# Fitting a minibinder to a 2Fe-2S ferredoxin domain

A cysteine-rich loop, exposed hydrophobic side chains and several acidic residues lie together at this site, so a binder must accommodate both oily and charged groups on an irregular surface. The target is a 2Fe-2S ferredoxin-type domain-containing protein from Pseudomonadota.

Target sequence: MRSPPVADDNTAFTVKLAQSGQSIEVPAGGTILFSLLEAGIEVPFSCGHGICGTCETEVVEGRPDHRDFILTDEEKAENKTIMICCSRSRTDKLVLDI

Starting minibinder, 86 residues: SRRRLLEMFQAIERGIERSIEKQRGAEAILVARHHAEVILMYARDPEFADLRRELREILEYGPDDDGEYVLRRLRRIAREAIRRLQ

This is the structural model for those sequences.
Amino acid sequence: MRSPPVADDNTAFTVKLAQSGQSIEVPAGGTILFSLLEAGIEVPFSCGHGICGTCETEVVEGRPDHRDFILTDEEKAENKTIMICCSRSRTDKLVLDI
Amino acid sequence: SRRRLLEMFQAIERGIERSIEKQRGAEAILVARHHAEVILMYARDPEFADLRRELREILEYGPDDDGEYVLRRLRRIAREAIRRLQ
């Protein structure tokens, strides 16, 4: 179990793609990665488990809910990047540099 | 396919290198154990049986163990898996 219990249940949120302006909904049961792939947006990925860093993506706005095992605690606190294969959002909207 | 598995393990090895550079102490152990669990999910063919045994040993390390040593051991295991797939 992650940190204390009132932390996140997975909730739906919106991802806005900064370069295209497109908005993608990420359902509670889904991931950013697969929501983007389902919408036809090509993004890099490999392991799908937050351990390789291939899916690392720049965050323009919003606060990630980091669930990876590659960023350090300091890097996570900076909120500059996110592992889209496993991490989610603490804000209703997350703007990614895609 | 073996090509996709090779590419995945090469990416995982790059992640291990990043962790060796940046992770310390108990956090390094947590990272190493999670990497081992993921590699175990995918290294299922009989040719990897010895490496699976070594990966299960990675899972036995605790937060007080030498994280850099454990990550380097994990790296050697990943590199051997990669070598066999090439």
């Amino acid at each position: 179990m992650r940190s204390p219990p009132v932390a996140d249940d997975n909730t739906a949120f919106t991802v806005k793609l900064a370069q295209s302006g497109q908005s993608i909904e990420v359902p509670a049961g889904g991931t950013i990665l697969f929501s983007l792939l389902e919408a036809g947006i090509e993004v890099p990925f490999s392991c799908g488990h937050g351990i390789c860093g291939t899916c690392e993506t720049e965050v323009v706005e919003g606060r990630p809910d980091h669930r990876d095992f590659i960023l350090t605690d300091e890097e996570k606190a900076e909120n500059k990047t996110i592992m889209i294969c496993c991490s989610r959002s603490r804000t209703d909207k997350l703007v990614l540099d895609i | 396919s073996r090509r996709r598995l090779l590419e995945m393990f090469q990416a995982i090895e790059r992640g291990i290198e990043r962790s060796i550079e940046k992770q310390r102490g108990a956090e390094a152990i947590l990272v190493a154990r999670h990497h081992a669990e993921v590699i175990l999910m995918y290294a299922r063919d009989p040719e990897f049986a010895d490496l699976r045994r070594e990966l299960r040993e990675i899972l036995e390390y605790g937060p007080d163990d030498d994280g850099e040593y454990v990550l380097r051991r994990l790296r050697r295991i990943a590199r051997e898996a990669i070598r066999r797939l090439q």

Every structure and binding outcome here comes from computational prediction, not measurement. Each step makes one mutation in the binder and compares the result with the running best, initially the starting design.

## Step 1: R4E

Problem: Binder R4, in helix 1, has no steady contact with the target. What does reversing its charge do?

Solution: R4E is strongly favored by the calculation and joins the running best. E4 has no steady partner either, so the contacts do not explain the gain.

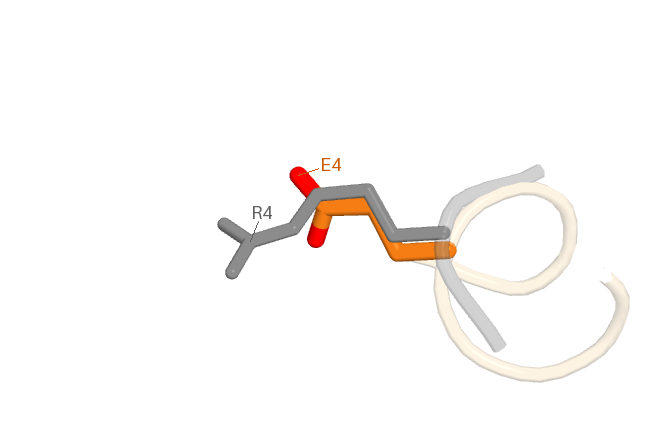
R4E, with the old side chain gray and the new one orange; target residues, blue in close-ups, are too distant to appear here. The close-ups each come from a single predicted structure, whose polar contacts are dashed; the discussion ignores those that don't recur across predictions.

## Step 2: I12L

Problem: I12, in helix 1, rests against target C47 and I51. How does its isomer leucine fare?

Solution: It underperforms badly in silico, so I12 stays. Leucine reaches the same partners, which suggests that the shape of the β-branched side chain matters.

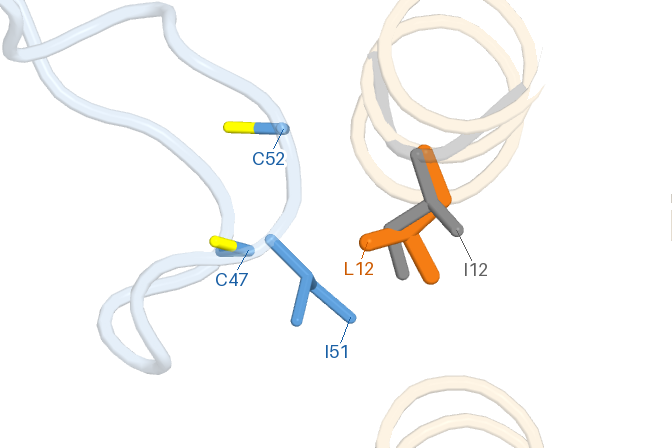
I12L beside target C47, I51 and C52.

## Step 3: R18L

Problem: R18, in helix 1, forms a salt bridge with target E56 and lies against target I70. What happens with leucine?

Solution: The mutation is predicted to be very damaging. L18 only grazes target C52 and I70. Binder I12 also loses target C47, and binder Q23 loses target L71 and T72. The salt bridge may help seat the wider interface.

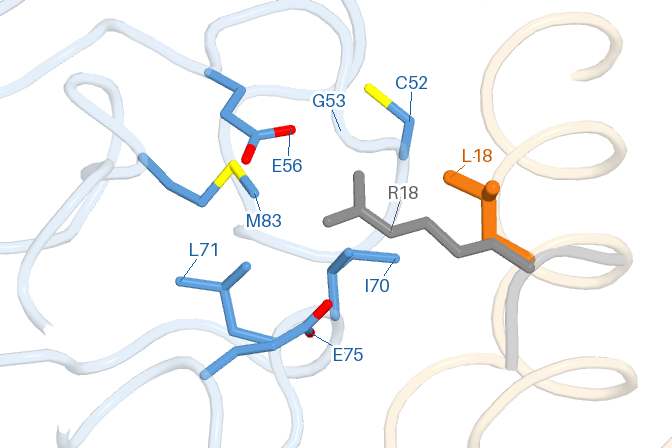
R18L with target residues including C52, E56 and I70.

## Step 4: A11G

Problem: A11, in helix 1, sits against target C52. What follows from removing its methyl group?

Solution: The calculation disfavors A11G. Glycine hardly reaches target C52, and binder V31 loses contact with target F69. The methyl probably fills a small space, and glycine may also loosen the helix.

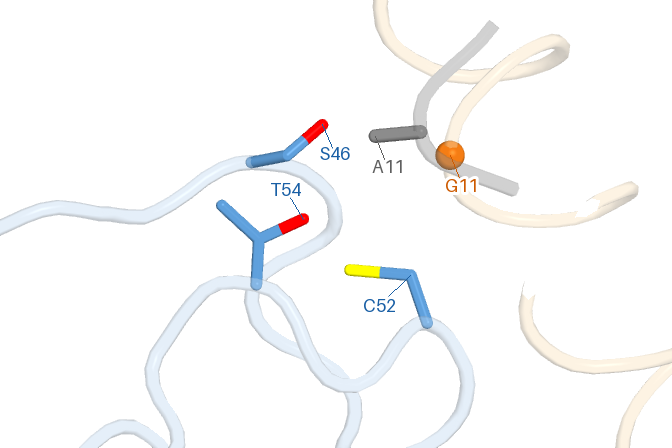
A11G near target S46, C52 and T54.

## Step 5: H34F

Problem: H34, in helix 2, contacts target I51 and F69. How does phenylalanine compare?

Solution: H34F is computed to be highly unfavorable. No reliable binding pose emerges, so its contacts are unknown. A larger, wholly nonpolar ring may fit poorly despite the hydrophobic neighbors.

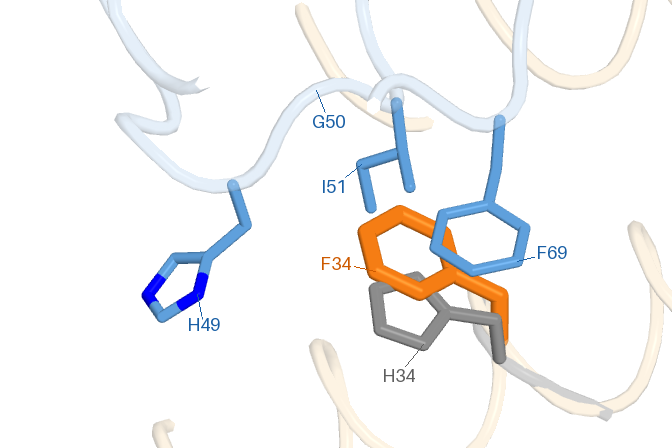
H34F overlaid on the earlier pose, with target H49, G50, I51 and F69.

## Step 6: Y42F

Problem: Y42, in helix 2, leans on target H49 and hydrogen-bonds to it. Does its hydroxyl matter?

Solution: The mutation is predicted to be tolerated, but brings no gain, so Y42 stays. F42 keeps the ring contact with target H49, implying that the hydrogen bond adds little.

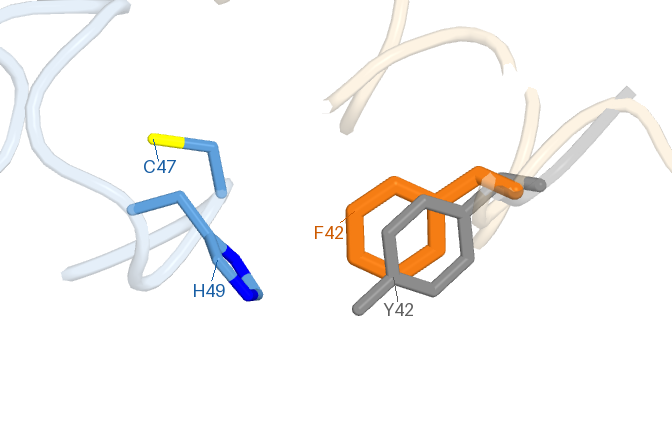
Y42F beside target C47 and H49.

## Step 7: K22I

Problem: K22, in helix 1, makes a salt bridge with target E75. What does isoleucine do here?

Solution: K22I is heavily disfavored by the calculation, and the binder cannot be placed with confidence. Losing the charge is a plausible cause, perhaps compounded by β-branching within the helix.

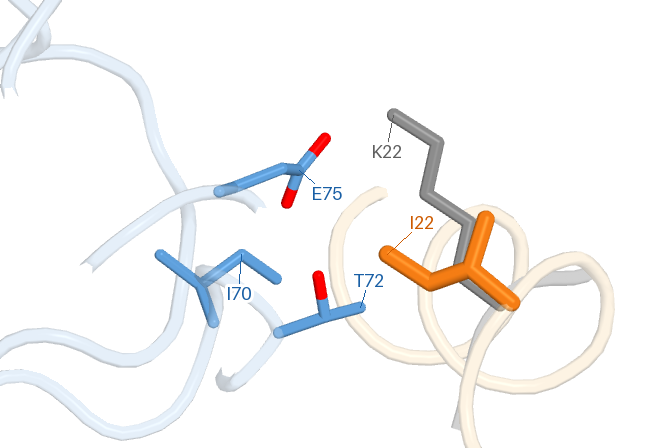
K22I overlaid on the earlier pose, with target I70, T72 and E75.

## Step 8: R18K

Problem: Binder R18 pairs with target E56 and touches target I70. Can lysine, also positive, do the same job?

Solution: R18K underperforms by a wide margin in silico. K18 makes no salt bridge and merely brushes target C52 and G53. Binder K22 gains packing against target E75, but binder I12 loses target C47. Arginine's reach and broad guanidinium group appear to matter beyond charge alone.

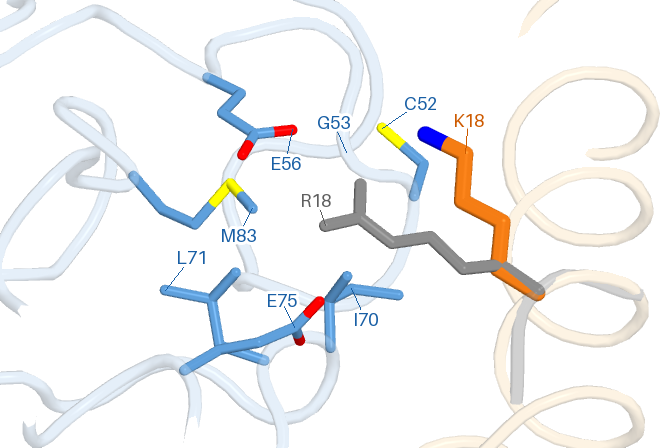
R18K with target residues including C52, G53, E56 and I70.

## Step 9: G15A

Problem: G15, in helix 1, lightly touches target I51, C52 and I70. What does an added methyl group do?

Solution: G15A is predicted to be severely damaging and yields no trustworthy pose. The helix probably approaches the target too closely here to admit a side chain.

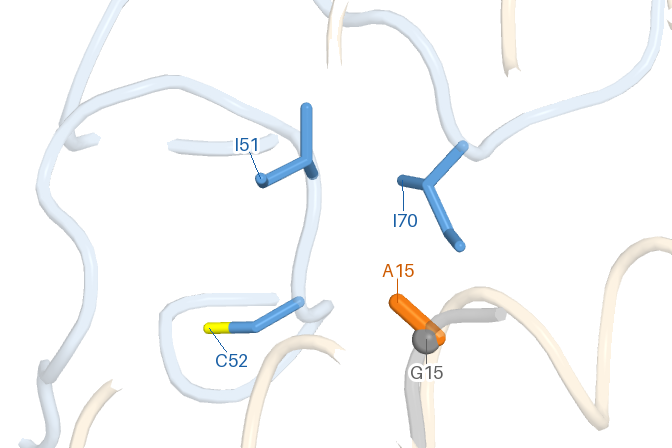
G15A overlaid on the earlier pose, with target I51, C52 and I70.

## Step 10: H34K

Problem: Binder H34 lies against target I51 and F69. What happens when lysine replaces it?

Solution: H34K outperforms the running best in silico and is carried forward with R4E. K34 keeps both partners. Its flexible methylene chain may fit them better than a rigid ring does, while letting the amine reach water.

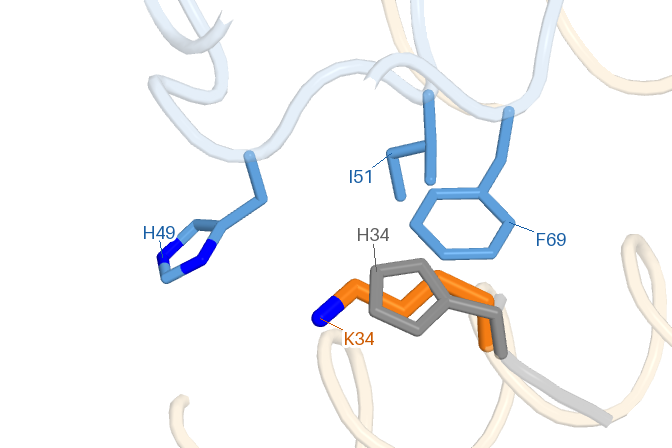
H34K beside target H49, I51 and F69.

## Step 11: E27K

Problem: E27, in helix 2, sits near target D73, which is also negative. What does a positive charge change?

Solution: E27K is computed to be about neutral and is not kept. K27 does form a salt bridge with target D73, but competition from water may leave that pairing worth little.

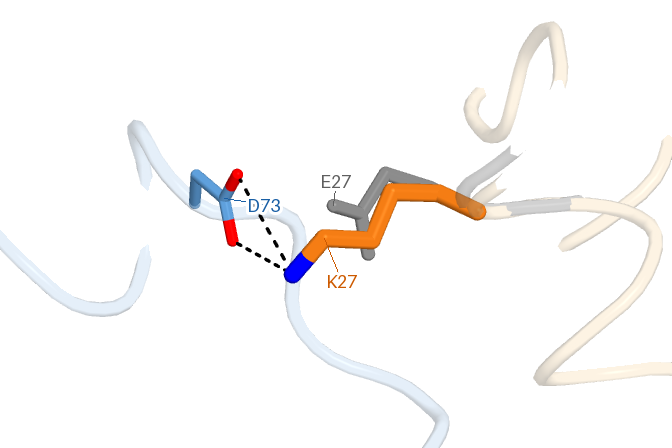
E27K with target D73.

## Step 12: Q23T

Problem: Q23, in a binder loop, hydrogen-bonds to the backbone of target I70 and L71 and rests on target T72. How does threonine perform?

Solution: The calculation disfavors it. T23 loses the hydrogen bonds and only skims target T72, probably because it is too short to reach the backbone.

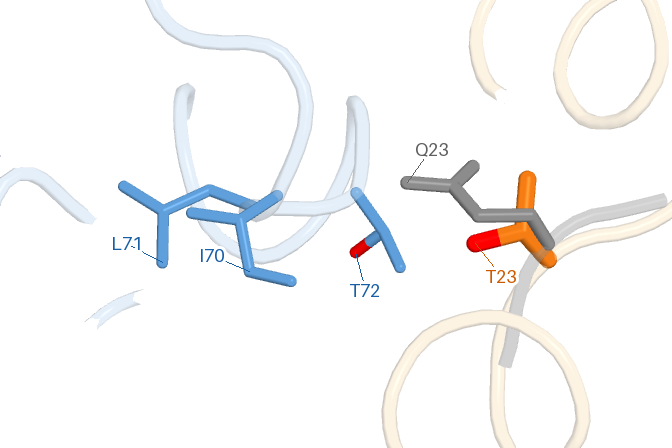
Q23T alongside target I70, L71 and T72.

## Step 13: K22M

Problem: Binder K22 pairs with target E75. What is the effect of methionine, similarly unbranched but neutral?

Solution: K22M is computed to be unfavorable. M22 settles against target T72, while binder R18 picks up a salt bridge to target E75. This rearrangement apparently cannot replace the original pair.

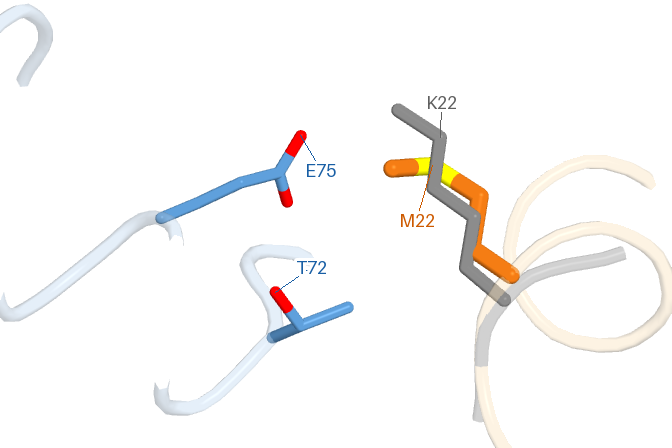
K22M near target T72 and E75.

## Step 14: K22R

Problem: Arginine offers a different cation in place of binder K22, the partner of target E75. Does the choice matter?

Solution: The swap is predicted to be tolerated, with little change, and K22 stays. R22 preserves the salt bridge, suggesting that either positive group serves.

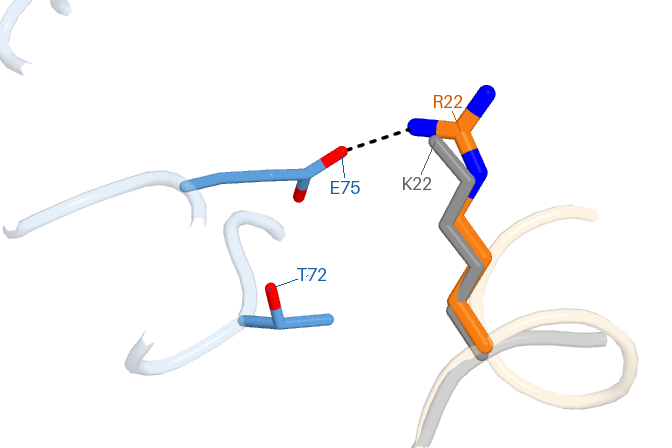
K22R near target T72 and E75.

## Step 15: K22E

Problem: What happens if binder K22, salt-bridged to target E75, becomes glutamate?

Solution: The calculation strongly disfavors K22E. E22 touches target T72 but lies near the negative target E75. Although binder R18 gains a bridge to that glutamate, binder Q23 loses its backbone hydrogen bonds and its contact with target T72. Repulsion probably displaces this end of the helix.

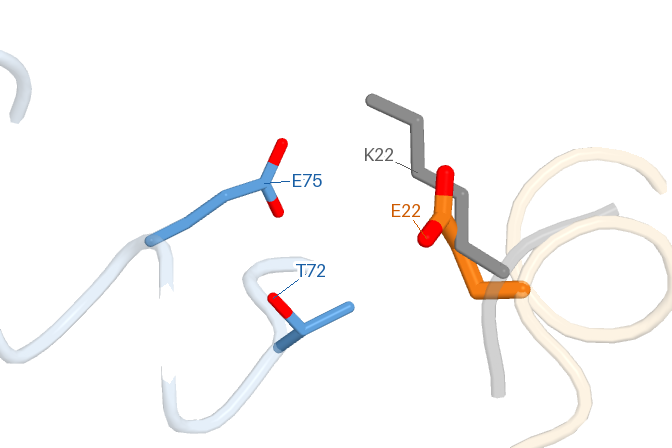
K22E near target T72 and E75.

## Step 16: L30M

Problem: L30, in helix 2, presses against target F69. How does the more flexible methionine compare?

Solution: The two perform about equally in silico, so L30 remains. M30 also meets target F69, which seems to accept either hydrophobic shape.

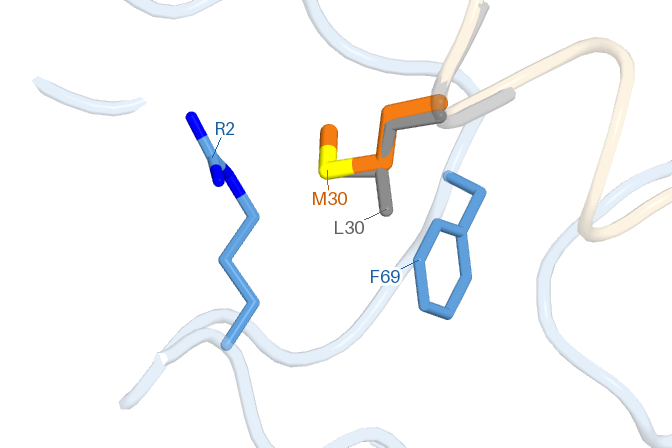
L30M with target R2 and F69.

## Step 17: R18K

Problem: With H34K now in the running best, binder R18 still engages target E56 and I70. How does lysine fare in this background?

Solution: R18K is predicted to be damaging, though less so than before. K18 scarcely contacts target C52 and lacks the salt bridge, and binder Q23 slips off target T72. Shorter reach is again a likely cause.

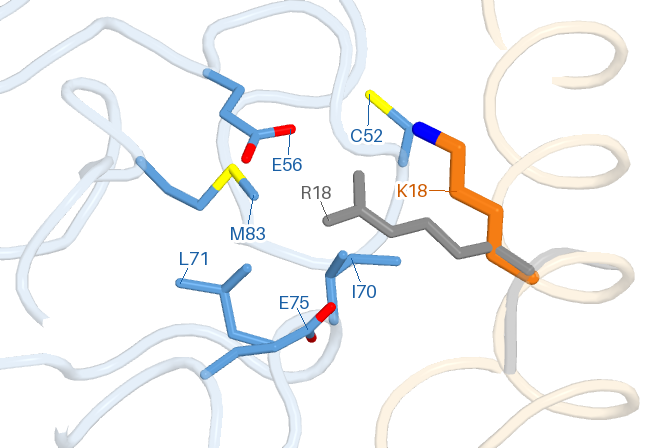
R18K with target residues including C52, E56 and I70.

## Step 18: K34P

Problem: K34, in helix 2, lies against target I51 and F69. What does proline do here?

Solution: K34P is computed to be highly unfavorable. P34 retains only target F69. Binder M8 gains target S46, but binder I12 loses target C47, and hydrogen bonds vanish from binder Q23 to target L71 and from binder Y42 to target H49. Proline, lacking a backbone NH, probably distorts the helix.

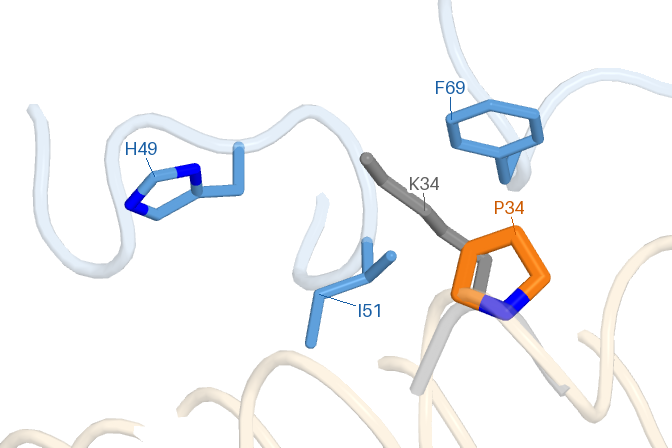
K34P beside target H49, I51 and F69.

## The final design: R4E/H34K

The best design overall is R4E/H34K, which far outperforms the start in silico and has a confidently predicted interface.

Final sequence: SRRELLEMFQAIERGIERSIEKQRGAEAILVARKHAEVILMYARDPEFADLRRELREILEYGPDDDGEYVLRRLRRIAREAIRRLQ

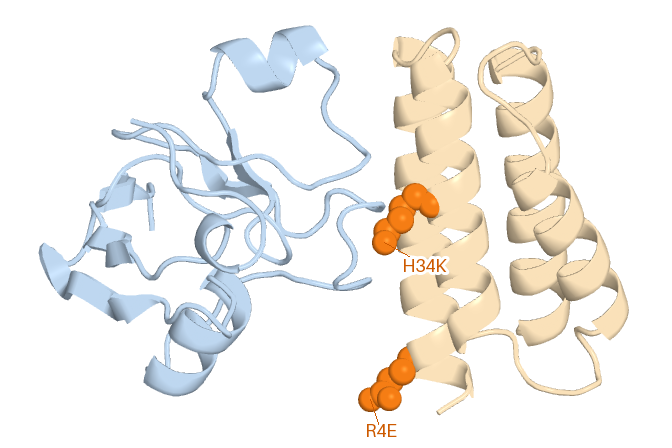
The final complex, with the target pale blue, the binder pale orange and the R4E/H34K side chains as orange spheres.

## What this target wants from a binder

Against target C47, I51 and C52, the predictions favor a close fit from helix 1: alanine at 11, isoleucine at 12 and glycine at 15. Among polar contacts, they favor arginine at 18 for target E56, lysine or arginine at 22 for target E75, and glutamine at 23 for the backbone of target I70 and L71.

On helix 2, they favor lysine at 34 against target I51 and F69, and accept leucine or methionine at 30, tyrosine or phenylalanine at 42, and either charge at 27. Binder M8, V31, H35, V38 and M41 also line the interface but are untested. Away from the contacts, glutamate is preferred to arginine at 4.

The predictions argue against changing side-chain size or branching at 11, 12 or 15, shortening 18 or 23, removing the positive charge at 22, and placing phenylalanine or proline at 34.